# Fitting a helical minibinder to an Rrf2 family protein

A methionine at the very start of the target chain lay within the binding site, on a loop that shared the interface with several stretches of helix. The target was an Rrf2 family protein from Alphaproteobacteria, and the binder was a 67-residue miniprotein with two helices. All structures and outcomes here were computed, and none was checked by experiment.

Target sequence: MLKVNKLTDYAVVVLCDLLRGDRLRSAADLSQSSGVPLPTVSKILKQLARTGILQSARGVNGGYGFGRPPAEISMAEVIEALEGPIAVTGCVEDSGESCEFIHQCPMSGHWNAVNVAIRQSLDGVRLIEMLPEARFMDPDDLNRVIAERHAAAMQA

Starting binder: GETEKEYYLREAKRVAKEIRRGFLKEARRYAKKPGKLTISGFILYRKLAVNVARGIIKNAKKRLEKQ

In silico complex, binder last:
Amino acid sequence: MLKVNKLTDYAVVVLCDLLRGDRLRSAADLSQSSGVPLPTVSKILKQLARTGILQSARGVNGGYGFGRPPAEISMAEVIEALEGPIAVTGCVEDSGESCEFIHQCPMSGHWNAVNVAIRQSLDGVRLIEMLPEARFMDPDDLNRVIAERHAAAMQA
Amino acid sequence: GETEKEYYLREAKRVAKEIRRGFLKEARRYAKKPGKLTISGFILYRKLAVNVARGIIKNAKKRLEKQ
């Protein structure tokens, strides 16, 4: 099964809070609004900034914002930024058997297909779809509102 | 008995079912959490449960068509 940890769970909450705003946000602000502990928020923000999903700026109006248009960010990218390459269980768990003997390890081909399907599925899920309110919005309106918020945040 | 192709498809369906069940279990876990984490986790794992199970079966059928 997919090994998504609590860090990613918290990251989705924090990123949803960031999606709702139109300004750069500090780790302290995001901790307060999300309810996620400050050390955890700081870790999430730093890791996502290293990948370019987020960016940071210093100064009075500084903080964290999205480093790319948020509508272009997939859940696969978020998970990989926080946990590394997406994989559940590989055929390594059958390491006592040679992969050349398909009859001895009927699942070896399946684990590769499972990992591909998981990666493709997560890549097809946009971060903005994690917003609870997205379910009640026209997709074009959602894209426009999110783009406007991002542009406003970048003006600072 | 069962042909190699039938066995492969049956096992692909079994794996897809187990993965879907696991993701739905995670979704139920988030349904018990208070606040924003409940909604975000529920959305994520519900989408994974549906999409991944379908993807596994689709990929297995596609591989059998190539043989």

Each design was made from the best binder so far, called the template.

## The helix faces and the target's Asp9

The first design logged alanine in place of the binder's Arg63, and predicted affinity was maintained. The arginine had only grazed the target's Gly109 and His110, and alanine made no lasting contact, so there was probably little to lose. As with every tie, the template stayed unchanged.

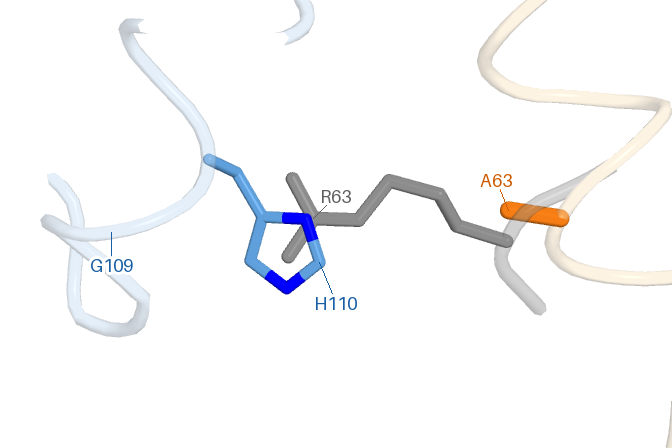
Alanine (orange) in place of the binder's Arg63 (gray), with the target's Gly109 and His110 in blue. In every panel, a dashed line is a polar contact in that particular model; the discussion ignores those that don't recur across predictions.

Alanine in place of the binder's Val15 could be thought of as neutral for predicted binding. Valine had rested against the target's Met107, whereas the smaller alanine just brushed Val114. The binder's Leu44 gained packing on the target's Val4, which may have offset the loss.

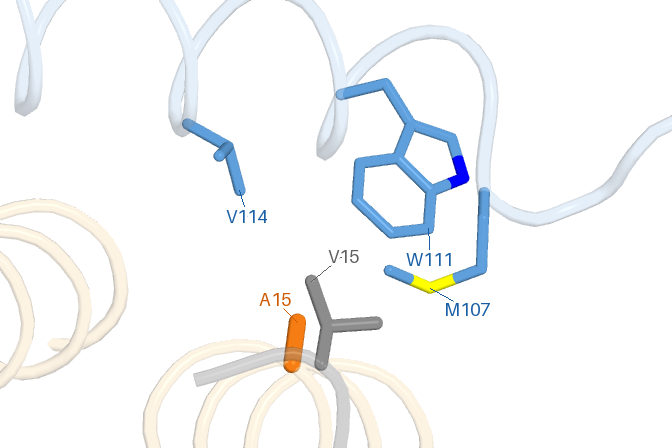
Alanine in place of Val15, with the target's Met107, Trp111 and Val114.

Once isoleucine stood in place of the binder's Tyr30, expected affinity was lower. Tyrosine had both packed against the target's Asp9 and hydrogen-bonded to it. Isoleucine is shorter and has no hydroxyl to offer a carboxylate, a plausible cause, although the mutant could not be placed reliably on the target. Tyrosine was kept.

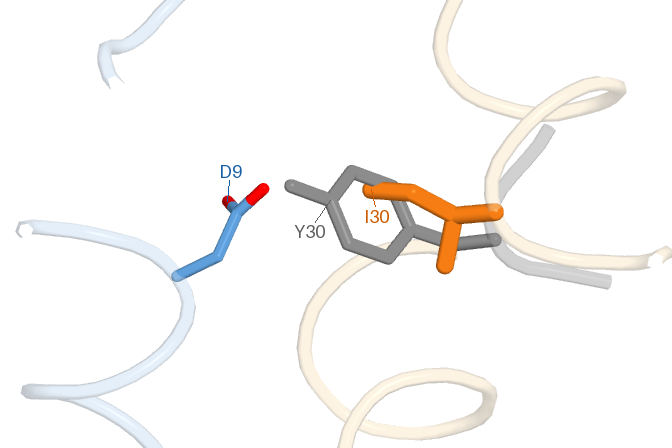
Isoleucine in place of Tyr30, with the target's Asp9.

Taken alone, phenylalanine in place of the binder's Tyr8 was predicted to bind about as tightly as the template. The ring still lay against the target's His110 and also reached Met107, suggesting that this hydroxyl was dispensable.

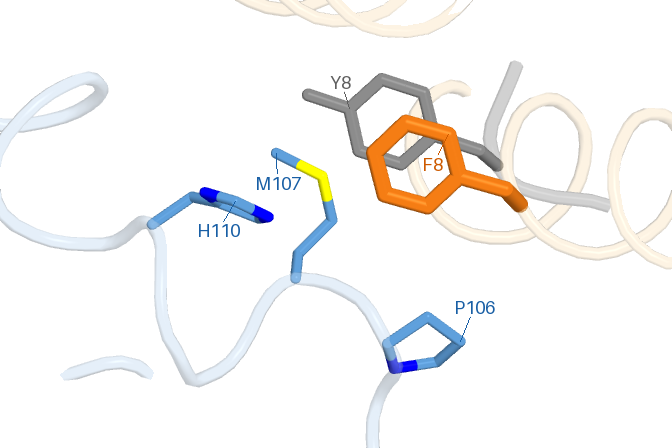
Phenylalanine in place of Tyr8, with the target's Pro106, Met107 and His110.

Glutamine in place of the binder's Tyr30 seemed to hurt predicted binding and was dropped. No dependable bound arrangement emerged. Glutamine can donate hydrogen bonds, so polarity alone was apparently insufficient. Together with the isoleucine result, this suggested that the target's Asp9 was best met by a hydroxyl on a long, rigid ring.

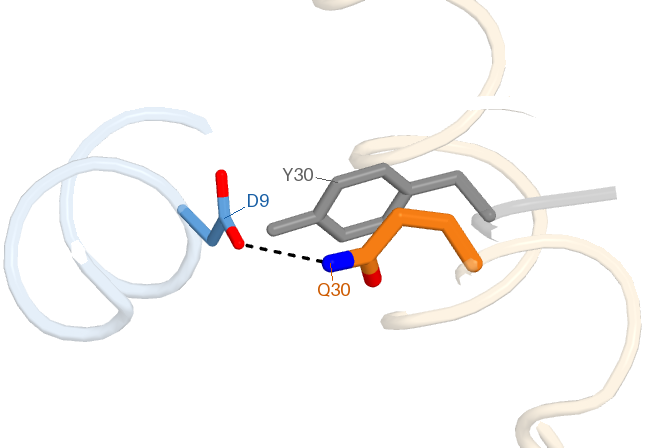
Glutamine in place of Tyr30, with the target's Asp9.

With phenylalanine logged in place of the binder's Leu48, predicted affinity worsened, and leucine stayed. It had nestled against the target's Leu122, while the mutant's position on the target was uncertain. Both side chains are hydrophobic, so the trouble may have been the size or flat shape of the ring.

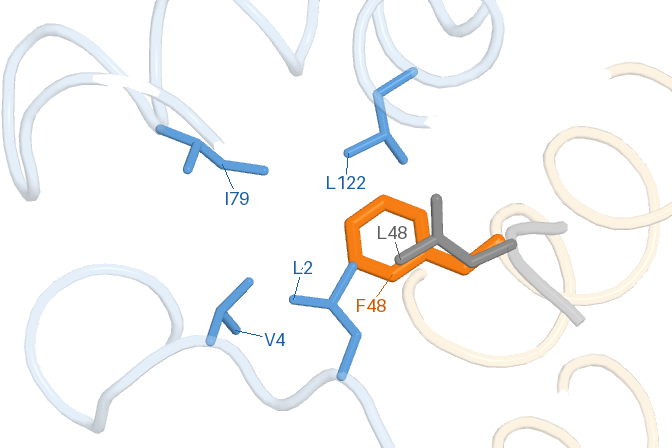
Phenylalanine in place of Leu48, with the target's Leu2, Val4, Ile79 and Leu122.

## The interface margins and the connecting loop

Lysine in place of the binder's Arg14 amounted to a neutral mutation for modelled binding. Arginine had made only glancing contact with the target's Met107, and lysine kept the positive charge without finding a stable partner.

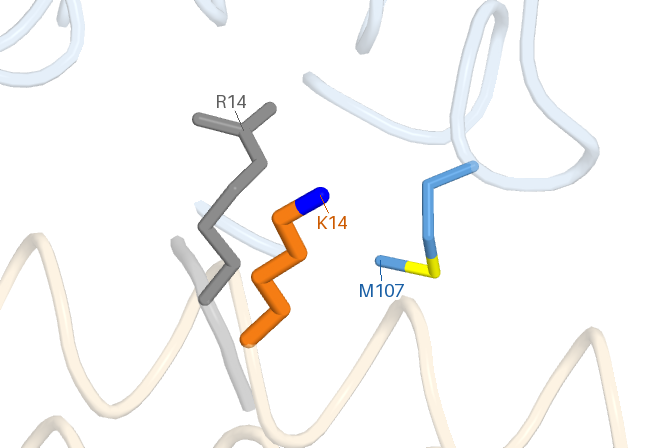
Lysine in place of Arg14, with the target's Met107.

Once valine was in place of the binder's Ile43, expected affinity was unchanged. Although a carbon smaller, valine still packed against the target's Met130, which probably sufficed. Elsewhere, the binder's Val52 picked up contact with the target's Ser121.

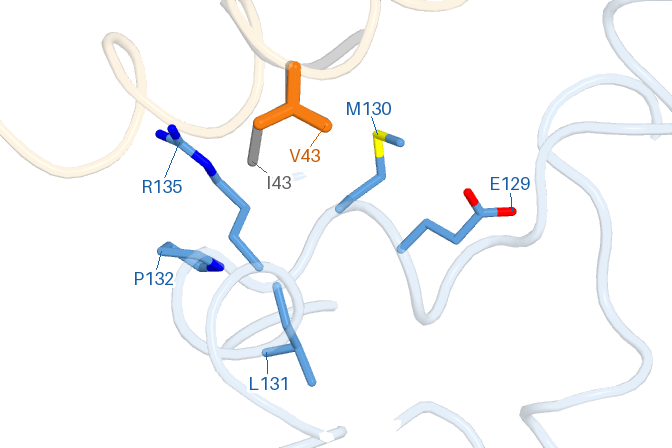
Valine in place of Ile43, with the target's Glu129, Met130, Leu131, Pro132 and Arg135.

On its own, leucine in place of the binder's Arg63 was predicted to hold the target as well as the template did. The faint contact with the target's Gly109 and His110 disappeared, and the hydrophobic replacement found nothing on the target to settle against.

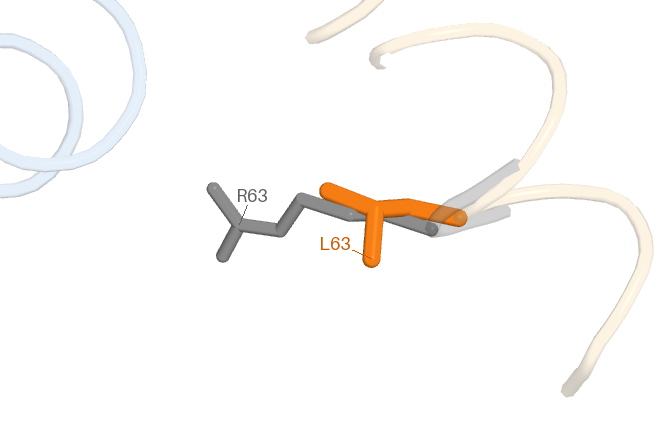
Leucine in place of Arg63, with the old binder laid onto the new pose and no target residue near enough to draw.

Arginine in place of the binder's Lys36 seemed to do nothing for predicted affinity. From the loop, either residue packed against the target's Val13, formed a salt bridge with Asp17 and hydrogen-bonded to the backbone of Ser33. Both also sat near the like charge of the target's Arg20, so attraction and repulsion were apparently both preserved.

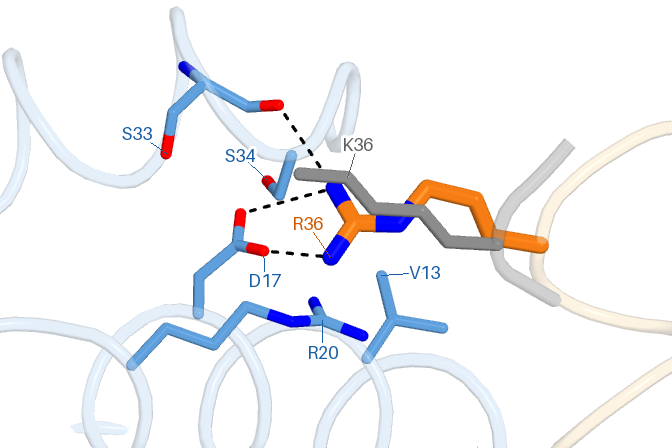
Arginine in place of Lys36, with the target's Val13, Asp17, Arg20, Ser33 and Ser34.

Phenylalanine was logged in place of the binder's Val15, and computed affinity held level. The ring traded the target's Met107 for Trp111 and Val114. The binder's Ile19 and Leu44 gained packing on the target's Met1 and Val4, respectively, while its Ile56 lost the target's Val114. The added bulk appeared to redistribute contact without net benefit.

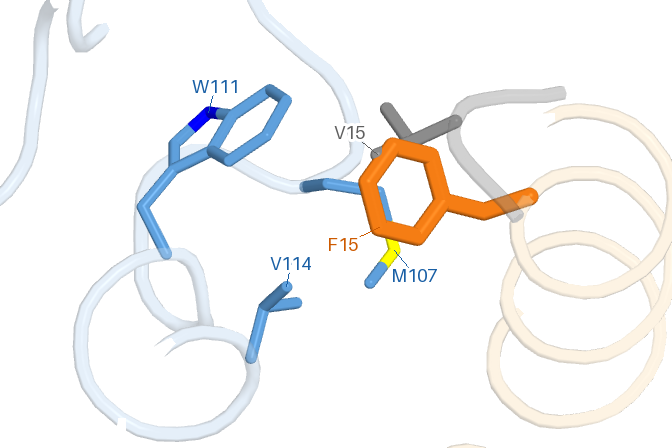
Phenylalanine in place of Val15, with the target's Met107, Trp111 and Val114.

Tryptophan in place of the binder's Leu37, with phenylalanine in place of its Asn59, was best read as neutral for predicted binding. Tryptophan kept leucine's contact with the target's Val13 but lost Asp9. Phenylalanine lay against the target's Ala113 and Ala117, which asparagine had only skimmed along with Gln120, and the binder's Glu11 reached the target's Pro106. Gains and losses may have cancelled, but neither mutation was tested alone.

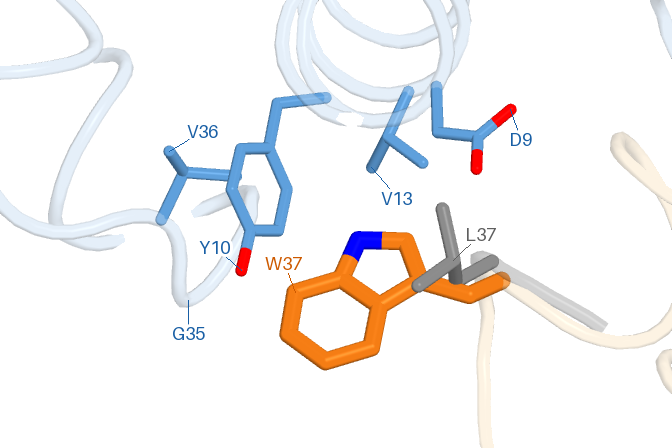
Tryptophan in place of Leu37, with the target's Asp9, Tyr10, Val13, Gly35 and Val36.

With lysine in place of the binder's Arg63, expected affinity stayed the same. Like alanine and leucine, lysine gave up the light touch on the target's Gly109 and His110 and made no persistent contact. Neither size nor charge seemed to matter here.

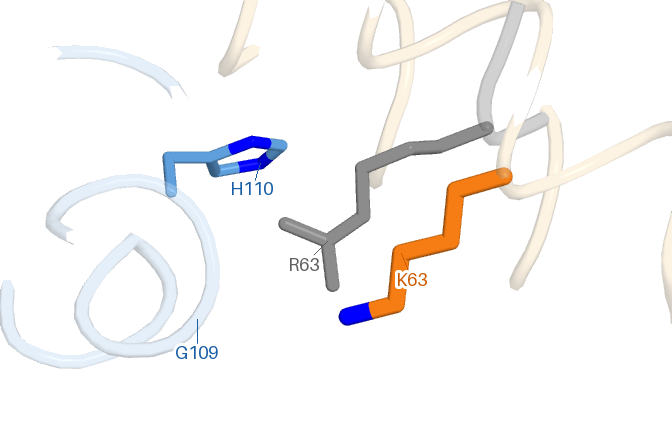
Lysine in place of Arg63, with the target's Gly109 and His110.

Taken together, threonines in place of the binder's Val15 and Leu37 were predicted to bind more tightly than the template, and this design became the new template. Thr15 left the target's Met107 to pack against His110 and hydrogen-bond to it, while Thr37 kept the target's Asp9 and exchanged Val13 for Tyr10. The binder's Lys36 also gained packing on the target's Gly35, and its Asn59 a hydrogen bond to the target's Gln120. Threonine combines a small branched shape with a hydroxyl, which may suit these partly polar surfaces, but neither mutation could be credited separately.

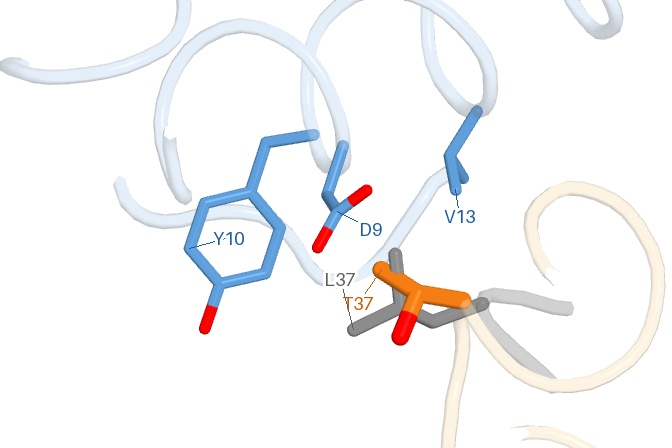
Threonine in place of Leu37, with the target's Asp9, Tyr10 and Val13.

Methionine in place of the binder's Ser40, with tyrosine in place of its Lys47, appeared to hurt modelled binding, and the pair was discarded. Methionine retained the target's Val12 and added Met130. Tyrosine retained the target's Val125 and added Ser121, but gave up the packing and salt bridge with Glu129. Among other shifts, the binder's Ile43, Thr37 and Lys36 lost the target's Met130, Tyr10 and Gly35, respectively. The missing charge pair or crowding by methionine could have been responsible.

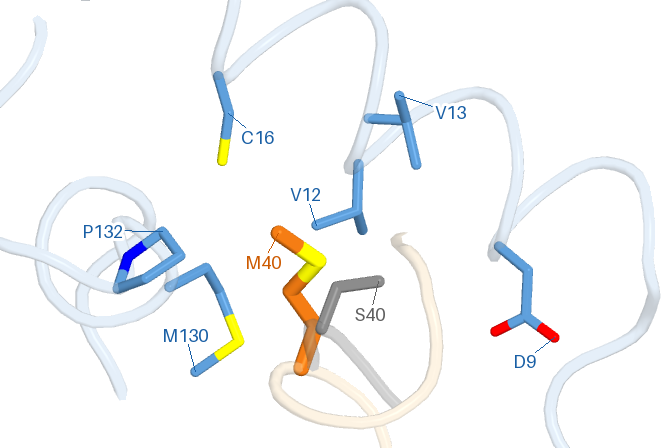
Methionine in place of Ser40, with the target's Asp9, Val12, Val13, Cys16, Met130 and Pro132.

Glutamate was logged in place of the binder's Lys36, and predicted affinity fell, so lysine stayed. In this template, lysine had leaned on the target's Gly35. Glutamate formed a salt bridge with the target's Arg20 but came close to the negative Asp17. The binder's Ser40 gained a hydrogen bond to the backbone of the target's Met130, while its Thr37 and Asn59 lost their links to the target's Tyr10 and Gln120. Repulsion and these losses may have outweighed the gains.

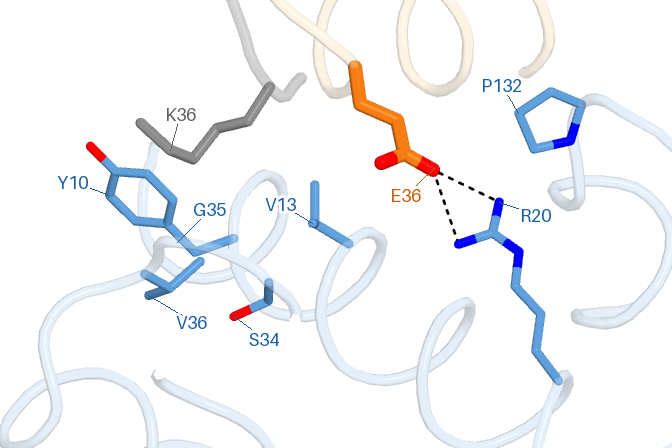
Glutamate in place of Lys36, with target residues including Tyr10, Val13, Arg20 and Gly35.

## The target's N-terminus and the helix around Ser121

Tyrosine in place of the binder's Phe23 counted as an upgrade to predicted binding and joined the threonines in the template. Phenylalanine had packed against the target's Met1 and Leu2. Tyrosine kept the Met1 contact and hydrogen-bonded to the Leu2 backbone, while the binder's Tyr45 gained packing on the target's Lys3. Loops often leave backbone groups free to pair, which probably made the added hydroxyl useful.

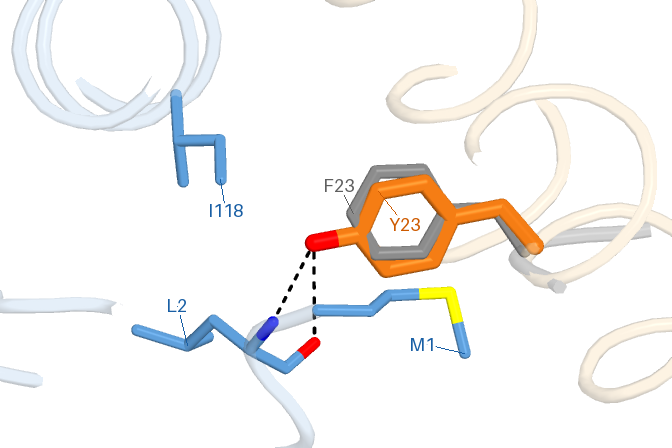
Tyrosine in place of Phe23, with the target's Met1, Leu2 and Ile118.

Once glycine was in place of the binder's Leu48, expected affinity was lower, and the mutation was set aside. Packing on the target's Leu122 gave way to marginal contact with Ser121 and Val125. The binder's Tyr23 switched its hydrogen bond from the target's Leu2 to Ser121, and its Tyr45 lost the target's Lys3. New polar contacts, including a salt bridge from the binder's Lys33 to the target's Asp9, did not make up the difference. Glycine probably left a hydrophobic gap and may also have loosened the helix.

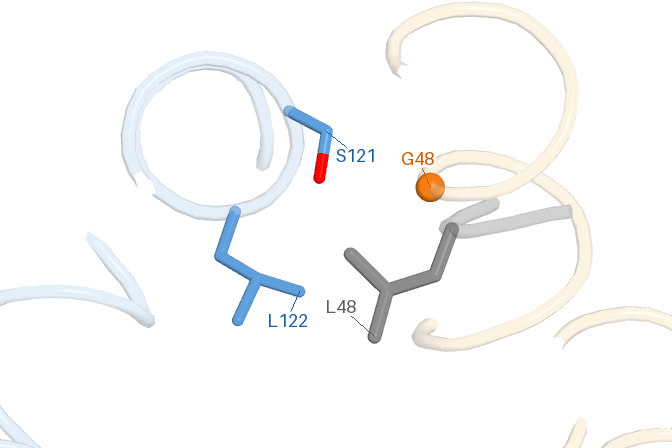
Glycine in place of Leu48, with the target's Ser121 and Leu122.

As a single mutation, glutamine in place of the binder's Gly55 was predicted to bind more tightly than the template, and it was adopted. Glycine had scarcely reached the target's Ala117, whereas glutamine packed against Ala117 and Gln120 and hydrogen-bonded to the latter. Contact with the target's Val114 passed from the binder's Ile56 to its Ile19, and the binder's Thr15 lost its hydrogen bond to the target's His110. Glutamine likely filled unused space, and it also favors a helix more than glycine does.

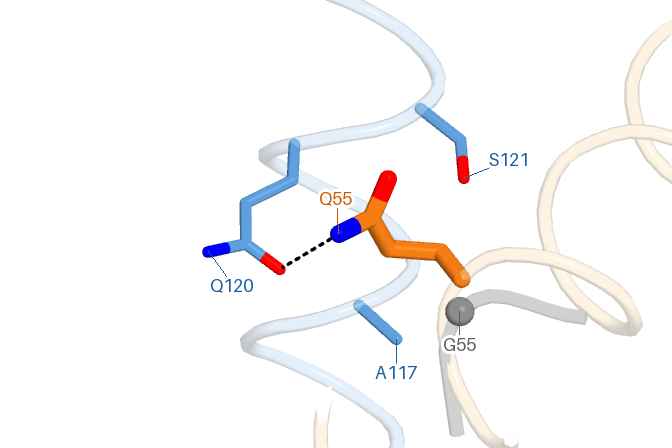
Glutamine in place of Gly55, with the target's Ala117, Gln120 and Ser121.

## The whole interface

The best design carried Thr15, Tyr23, Thr37 and Gln55. Its interface was modelled with confidence, and its predicted binding was far better than that of the starting binder.

Final binder: GETEKEYYLREAKRTAKEIRRGYLKEARRYAKKPGKTTISGFILYRKLAVNVARQIIKNAKKRLEKQ

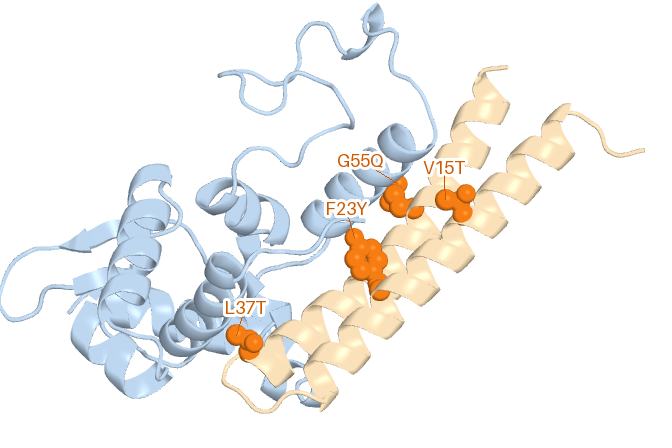
The final complex, with the target in pale blue, the binder in pale orange and the side chains that differ from the start as orange spheres.

The predictions favored a hydrophobic strip along the binder's second helix, with Ile43 and Leu44 on the target's Met130, Leu48 on its Leu122 and Val52 on its Ile118. Binder position 48 preferred leucine to both an aromatic ring and glycine, while position 43 tolerated valine.

Around that strip, they favored side chains that both packed and hydrogen-bonded: the binder's Tyr30 at the target's Asp9, Tyr23 at its N-terminal loop and Gln55 at its Gln120. Threonines at binder positions 15 and 37 were favored as a pair, and position 36 accepted either lysine or arginine.

The mutations tried at binder positions 8, 14 and 63 offered no predicted gain. The changes to avoid were replacing Tyr30, sharply resizing Leu48, reversing the charge of Lys36, and combining methionine at 40 with a tyrosine at 47 that gave up the salt bridge to the target's Glu129.